Changing a nanobody against an anti-sigma factor antagonist

The target is an anti-sigma factor antagonist from Frankiaceae: MYPSVRVEVSGRQAVVVRPIGDVDYSSLEPLREALLDARIAGVRDIVVDLAEVSFMDSQGLAVILFAHQRQRSVGGRLILRSPSEEIARLLCVTNVAHVIDVESGNSQRDPAAPRAGGEAPRRSQWRG

The starting nanobody, numbered sequentially along its chain, is: QVQLVESGGGLVQPGRSLRLSCAASGYTSGILLMAWYRQAPGKQRELVASIAVFGETEYADSVKGRFTISRDNGKNTVYLQMNSLKPEDTAVYYCNVGTGNYWGQGTQVTVSS

Backbone model:
Amino acid sequence: MYPSVRVEVSGRQAVVVRPIGDVDYSSLEPLREALLDARIAGVRDIVVDLAEVSFMDSQGLAVILFAHQRQRSVGGRLILRSPSEEIARLLCVTNVAHVIDVESGNSQRDPAAPRAGGEAPRRSQWRG
Amino acid sequence: QVQLVESGGGLVQPGRSLRLSCAASGYTSGILLMAWYRQAPGKQRELVASIAVFGETEYADSVKGRFTISRDNGKNTVYLQMNSLKPEDTAVYYCNVGTGNYWGQGTQVTVSS
């Protein structure tokens, strides 16, 4: 199954880019295209909404990091929003959360305050 | 699946006008960038004009002042008003959305006396 990316206009120079499903080497191209289109279209502020992202690998992260740098070069910004527990953990382990602002929809799920103890990683990391 | 349907091409005399339309369908989200390209026989496809979702436009030097791009975001439709047409504007005109490979079949514009 091929994930889709939804784009919503927010204000006069901002958009929300919402990838759905997996964002990995085989499925990242729609996200890369949407982020590039936003830059070419003169969008200043981008929110990447991760609420519907089930999995992300290092290639998906690289696409987002590159787009973040690109937006900074024009005085804009790119932020991440609503990562799942698995994705928030990835952002912390890779230190991306120190480079790109991450917003949470729930203070109990703040990506900068990881949960205590371990959890069964198979459900959040495994995909059939 | 994205589909692009161009219309409005035809045969006209120099100095006359045409208006091209392209409707994009199959999109479930906003389209950030829409454009017209053209390709004359024996030449590479070239950008004619582009328009961003917030209205910023870009034009090829050869058409500035004569052509106007516009869009209707509610209909996901892009337009190209072509005034003061010249024989060198003769080409197949293609609609394009974003940086992907979504192209229509093209519409022929022929300017000759």

All structures and effects on binding described here are computed predictions, not measurements.

The binder's Val53, in CDR2, only grazes Val9 on a target strand. Does Val53Ile impair predicted binding? No, it improves it. Ile53 packs against Val9, probably because its extra carbon closes a gap between two hydrophobic side chains. Elsewhere, the binder's Leu32 gains the target's Ala34, while its Phe54 loses Arg12. This mutant becomes the working design.

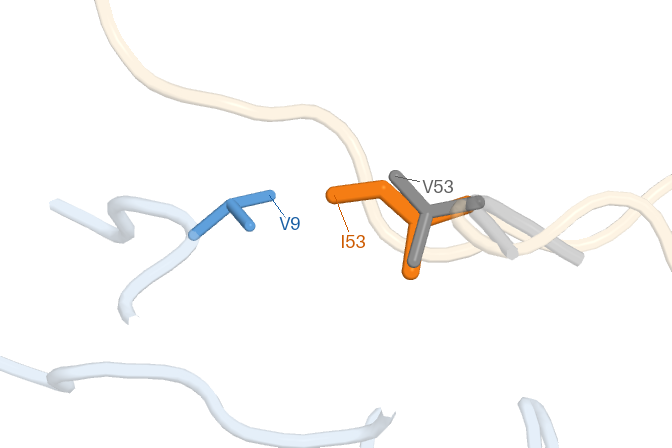
Val53Ile beside the target's Val9, with the old side chain in gray, the new one in orange and target residues in blue. In every panel, a dashed line is a polar contact in that particular model; only those that persist from model to model count as bonds in the text.

Also in CDR2, Ala52 rests on the target's Ala41, and Phe54 lies across Val9, Gln13, Ala14, Val15 and Val43. With Ala52Pro and Phe54Leu together, is predicted binding increased, decreased or unchanged? Greatly decreased. No reliable complex emerges. Proline may distort the loop, and leucine may cover too little of this mostly nonpolar patch, but the two effects cannot be separated.

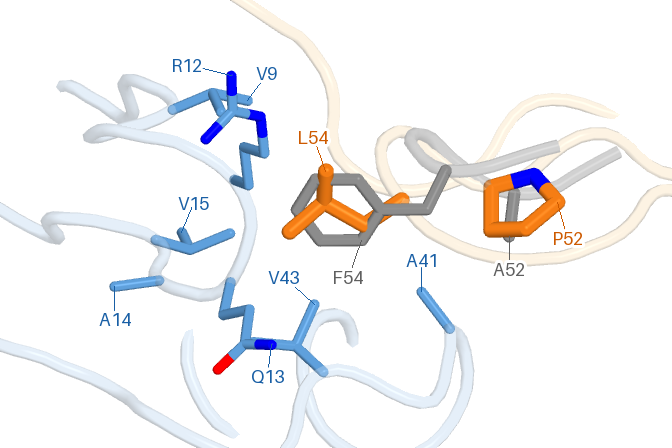
Ala52Pro and Phe54Leu with the target's Val9, Arg12, Gln13, Ala14, Val15, Ala41 and Val43.

Tyr27, in CDR1, packs against the target's Met1. Is Tyr27Asn an upgrade? No, it is a predicted downgrade. Asn27 merely brushes the target's Pro3. The binder also loses the contacts of Ser29 with Arg6 and Leu32 with Ala34, along with the backbone hydrogen bond from Gly30 to Val7. The aromatic ring may help hold CDR1 against the target strand.

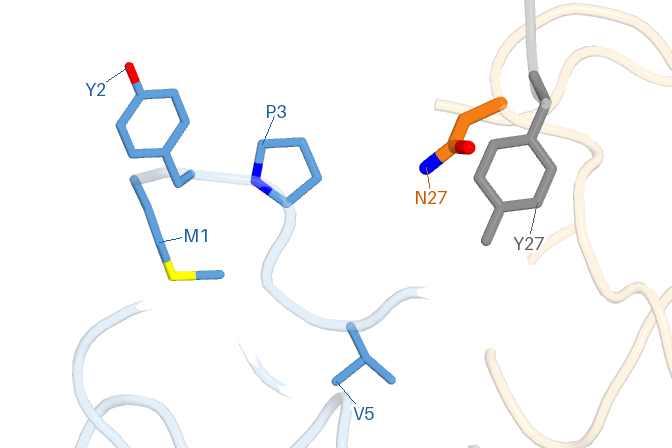
Tyr27Asn with the target's Met1, Tyr2, Pro3 and Val5.

Ser29, in CDR1, touches the target's Arg6 and hydrogen bonds to the Val7 backbone. Thr99, in CDR3, packs on the target's helical Asp37 and hydrogen bonds to it. Which way does predicted binding move with Ser29Lys and Thr99Phe? Sharply downward. The mutant cannot be placed on the target with confidence. Both changes put a large side chain where a small one sat close to the target, so either could cause crowding.

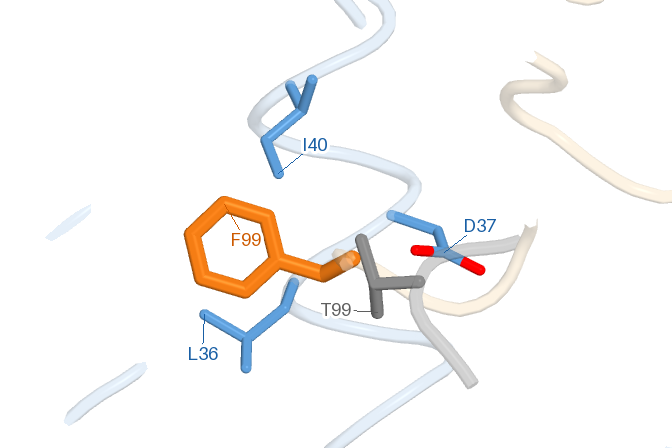
Thr99Phe with the target's Leu36, Asp37 and Ile40.

The binder's Glu56, in CDR2, scarcely reaches the target's Ala41, while Thr99 still bonds to Asp37. Do Glu56Asp and Thr99Pro hurt predicted binding? No, they help. The nanobody shifts, and Pro99 gives up the Asp37 bonds to pack on Ala34, which Leu32 releases. The binder's Thr28 gains a backbone hydrogen bond with Arg6, while Asp56 stays marginal. Proline might stiffen CDR3 in a useful shape, though neither change is tested alone. Both enter the working design.

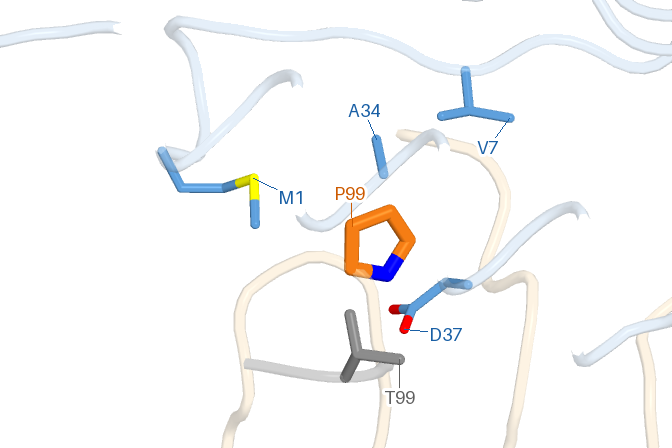
Thr99Pro with the target's Met1, Val7, Ala34 and Asp37, the old binder laid onto the new pose.

Next along CDR3, Gly100 lightly touches the target's Glu33. Does Gly100Ser impair predicted binding? Yes, severely. No convincing bound arrangement is found. So faint a contact does not explain the loss, but glycine can adopt backbone angles that other residues resist, and the loop may need that freedom after Pro99.

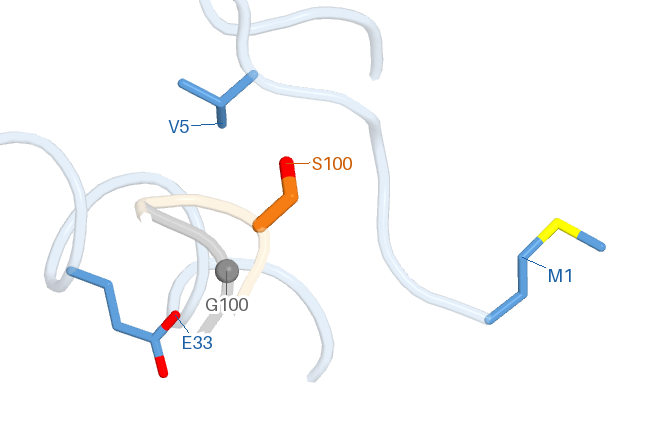
Gly100Ser with the target's Met1, Val5 and Glu33.

Ser50, at the start of CDR2, is just within reach of Arg123 near the target's C terminus. Does Ser50Leu leave predicted binding higher, lower or the same? Much lower. Leu50 finds no consistent partner on the target. The contacts offer little explanation, although the added bulk could disturb neighboring binder residues.

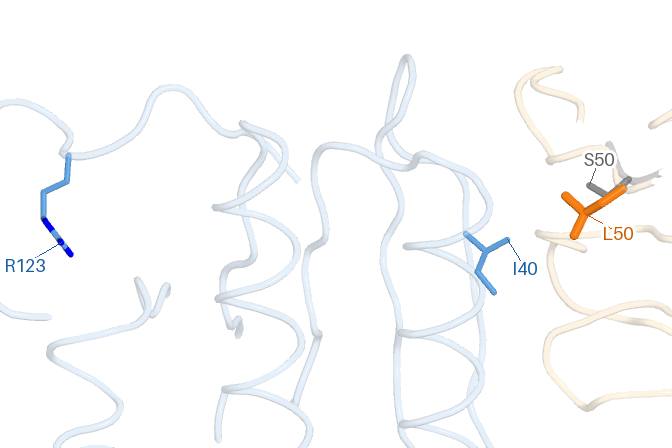
Ser50Leu with the target's Ile40 and Arg123.

Asn101, in CDR3, makes a backbone hydrogen bond with the target's Glu33, and both packs against and hydrogen bonds to Arg127. Is Asn101Asp an upgrade? No, the prediction is a large downgrade, with no dependable pose. Aspartate might seem a good partner for arginine, but it also brings negative charge toward a helix carrying Glu33 and Asp37. That repulsion may outweigh any attraction.

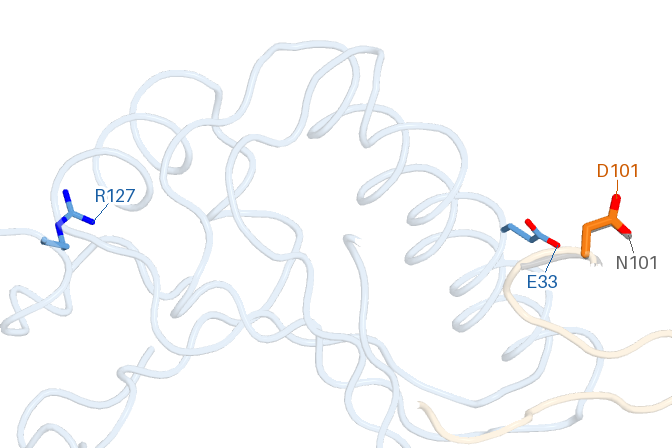
Asn101Asp with the target's Glu33 and Arg127.

The binder's Ser29 still sits against Arg6 and bonds to the backbone of Val7. In which direction does Ser29Met take predicted binding? Steeply downward. The complex no longer takes a well-defined form. Methionine cannot make serine's hydrogen bond, and its length may keep CDR1 from lying close to the target strand. The earlier mutant containing Lys29 fits the same reading.

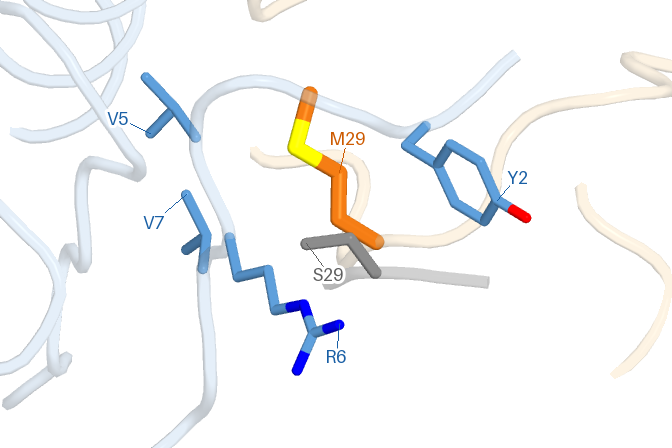
Ser29Met with the target's Tyr2, Val5, Arg6 and Val7.

The binder's Pro99 rests on the target's Ala34. Does Pro99Asp hurt predicted binding? Yes, badly, and the binder's position becomes uncertain. The change removes a rigid, nonpolar ring and puts a carboxylate near the target's Glu33 and Asp37. As at position 101, like charges are a plausible cause.

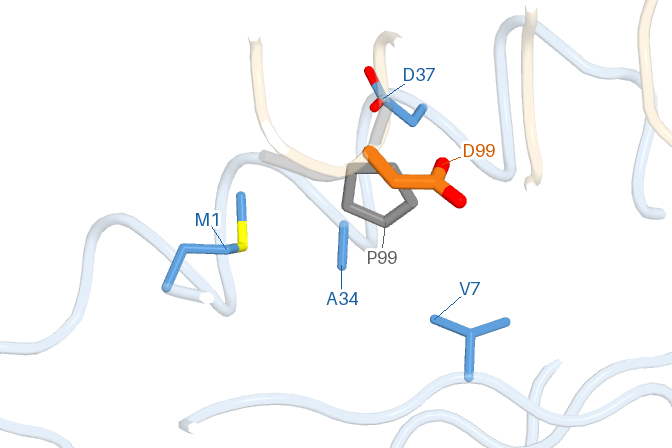
Pro99Asp with the target's Met1, Val7, Ala34 and Asp37, the mutant laid onto the earlier design's pose.

Leu32, in CDR1, spans the target's strand and helix by touching Val7, Asp37 and Ala38, while Pro99 meets Ala34. Do Leu32Ile and Pro99Val impair predicted binding? Yes, greatly. In a shifted pose, Ile32 keeps leucine's partners and adds Ala34. Val99 packs on Leu36, Asp37 and Ile40 and makes a backbone hydrogen bond with Asp37. The binder's Tyr27 and Tyr102 reach Met1, and Phe54 regains Arg12, but Thr28 loses its bond to Arg6 and Leu33 loses Asp37. These contacts do not readily explain so large a drop, and neither change can be singled out. Touching more residues need not mean a better fit.

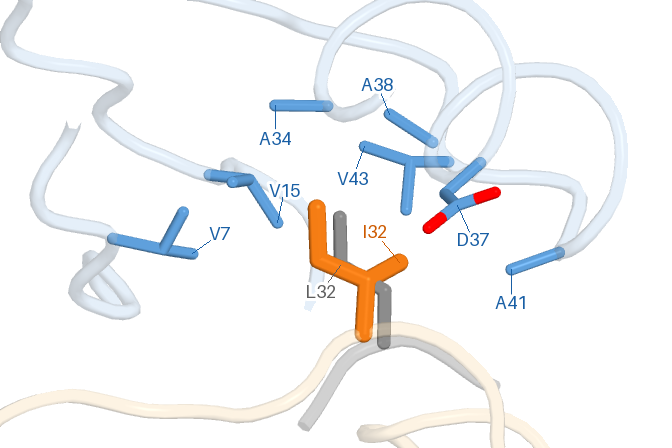
Leu32Ile with the target's Val7, Val15, Ala34, Asp37, Ala38, Ala41 and Val43.

Thr28, in CDR1, has a backbone hydrogen bond with the target's Arg6. Is predicted binding increased, decreased or unchanged by Thr28Val? Decreased. The pose moves, Val28 holds no lasting contact, and the binder's Phe54 slips off Val15. Valine has nearly the shape of threonine but lacks its hydroxyl. Since the lost bond involves the backbone, the effect may be indirect, through the way the loop sits.

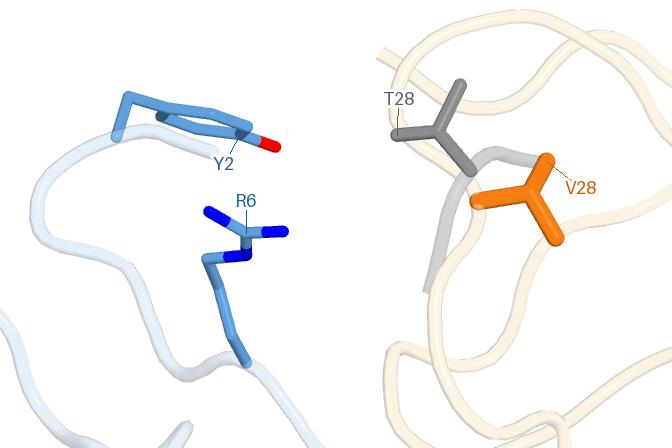
Thr28Val with the target's Tyr2 and Arg6.

The binder's Phe54 now covers the target's Val9, Gln13, Val15 and Val43. Is Phe54Trp an upgrade? No, it is a major predicted downgrade that leaves no trustworthy pose. Tryptophan is also aromatic, but its double ring may be too wide for this patch. Together with the mutant containing Leu54, this suggests that shape matters here as well as hydrophobicity.

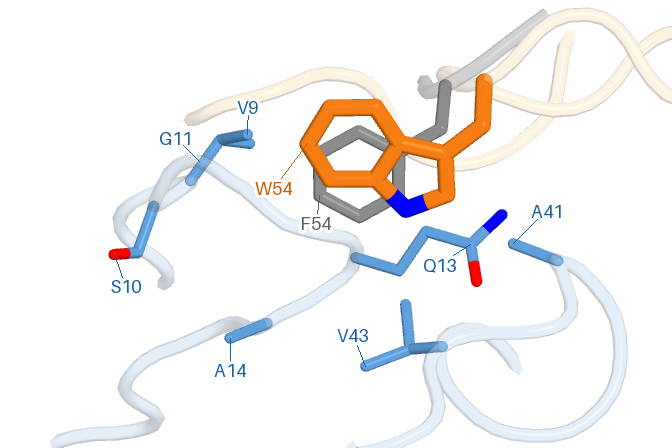
Phe54Trp with the target's Val9, Ser10, Gly11, Gln13, Ala14, Ala41 and Val43.

Next door, the binder's Ile53 packs on the target's Val9. Which way does predicted binding go with Ile53Phe? Far downward. The mutant has no clear seat on the target. If valine is a little short here and isoleucine fills the gap, a rigid phenyl ring probably overfills it.

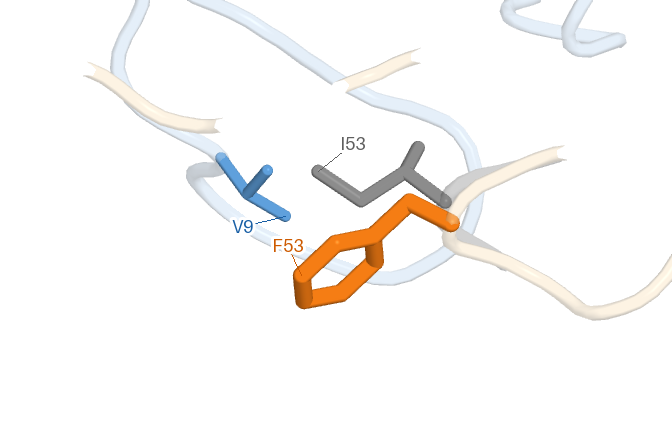
Ile53Phe beside the target's Val9.

Gly98, in CDR3, makes only glancing contact with the target's Asp37 and Arg127. Does Gly98Arg hurt predicted binding? No, it helps greatly. The pose adjusts, and Arg98 packs against both Glu33 and Asp37, forming a salt bridge with each. These acids lie about one helical turn apart, so a long, positively charged side chain can reach both. That pairing is the likely source of the gain, and Arg98 joins the working design.

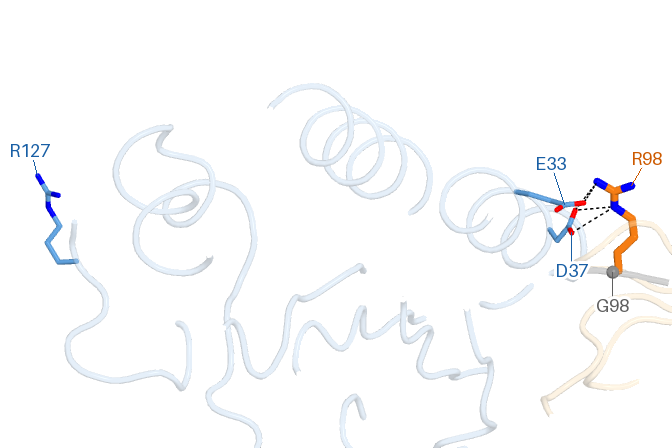
Gly98Arg with the target's Glu33, Asp37 and Arg127.

The binder's Leu32 lies on Val7, Asp37 and Ala38, and its Phe54 on Val9, Gln13, Ala14, Val15 and Val43. Do Leu32His and Phe54Tyr impair predicted binding? Yes, heavily. No credible complex is obtained, even with Arg98 present. Each change brings a polar group into largely nonpolar packing, where burying it could be costly, but the share due to each is unknown.

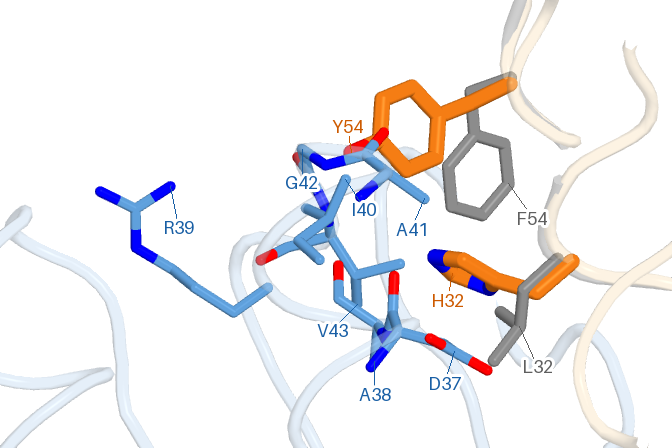
Leu32His and Phe54Tyr with the target's Asp37, Ala38, Arg39, Ile40, Ala41, Gly42 and Val43, the mutant laid onto the earlier design's pose.

The binder's Ser29 retains its hydrogen bond to the target's Val7 backbone. With Ser29Gly, does predicted binding rise, fall or hold? It holds about level. Gly29 only skims Arg6 and Val7, and the binder's Thr28 loses its hydrogen bond to Arg6. Since glycine is tolerated and methionine is not, small size seems to matter more here than the hydroxyl. The working design keeps serine.

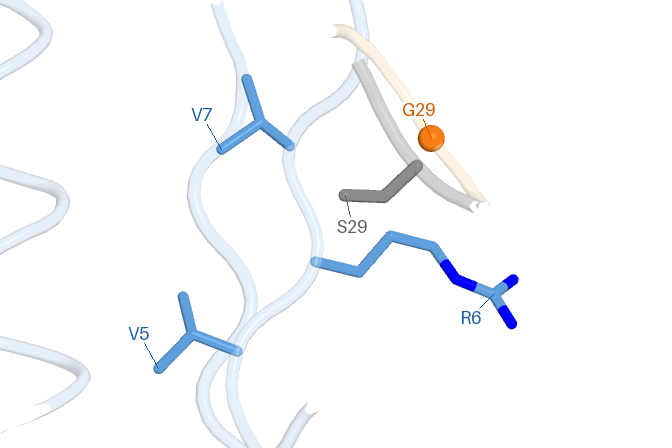
Ser29Gly with the target's Val5, Arg6 and Val7.

The best design overall carries Val53Ile, Glu56Asp, Gly98Arg and Thr99Pro. It has a confidently modelled interface and is predicted to bind far better than the starting nanobody.

Its sequence is: QVQLVESGGGLVQPGRSLRLSCAASGYTSGILLMAWYRQAPGKQRELVASIAIFGDTEYADSVKGRFTISRDNGKNTVYLQMNSLKPEDTAVYYCNVRPGNYWGQGTQVTVSS

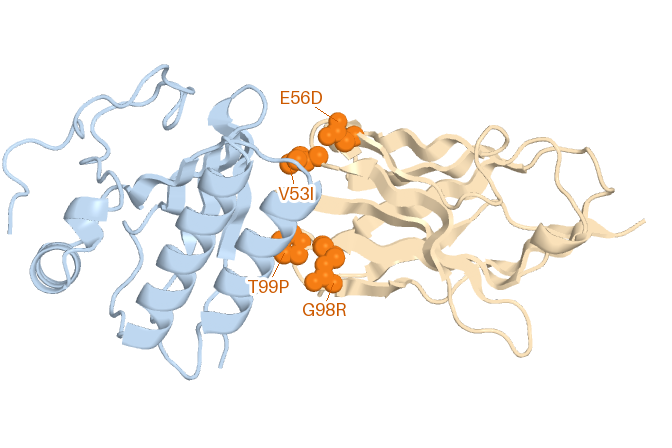
The whole final complex, with the target in pale blue, the binder in pale orange and side chains that differ from the start as orange spheres.

The predictions favor a binder that holds the target's strand and helix together. Along the strand at Arg6 and Val7, they favor a close-lying CDR1, with Thr28, a small residue at 29 and the backbone of Gly30 bonded to Val7, apparently supported by Tyr27. The binder's Leu32 links Val7 to the helix, while Leu33 and Ala52 cover the area around Ala41. The target's patch of Val9, Ala14, Val15 and Val43 is best matched by closely sized hydrophobic side chains, isoleucine at binder position 53 and phenylalanine at 54.

At the target's acidic Glu33 and Asp37, the predictions favor arginine at binder position 98, followed by Pro99 against Ala34 and a flexible Gly100 whose backbone bonds to Glu33. They weigh against negative charge at 99 or 101, long side chains at 29, added bulk at 50 or 100 and larger rings at 53 or 54. Less certainly, they also discourage polar groups at 32 and 54.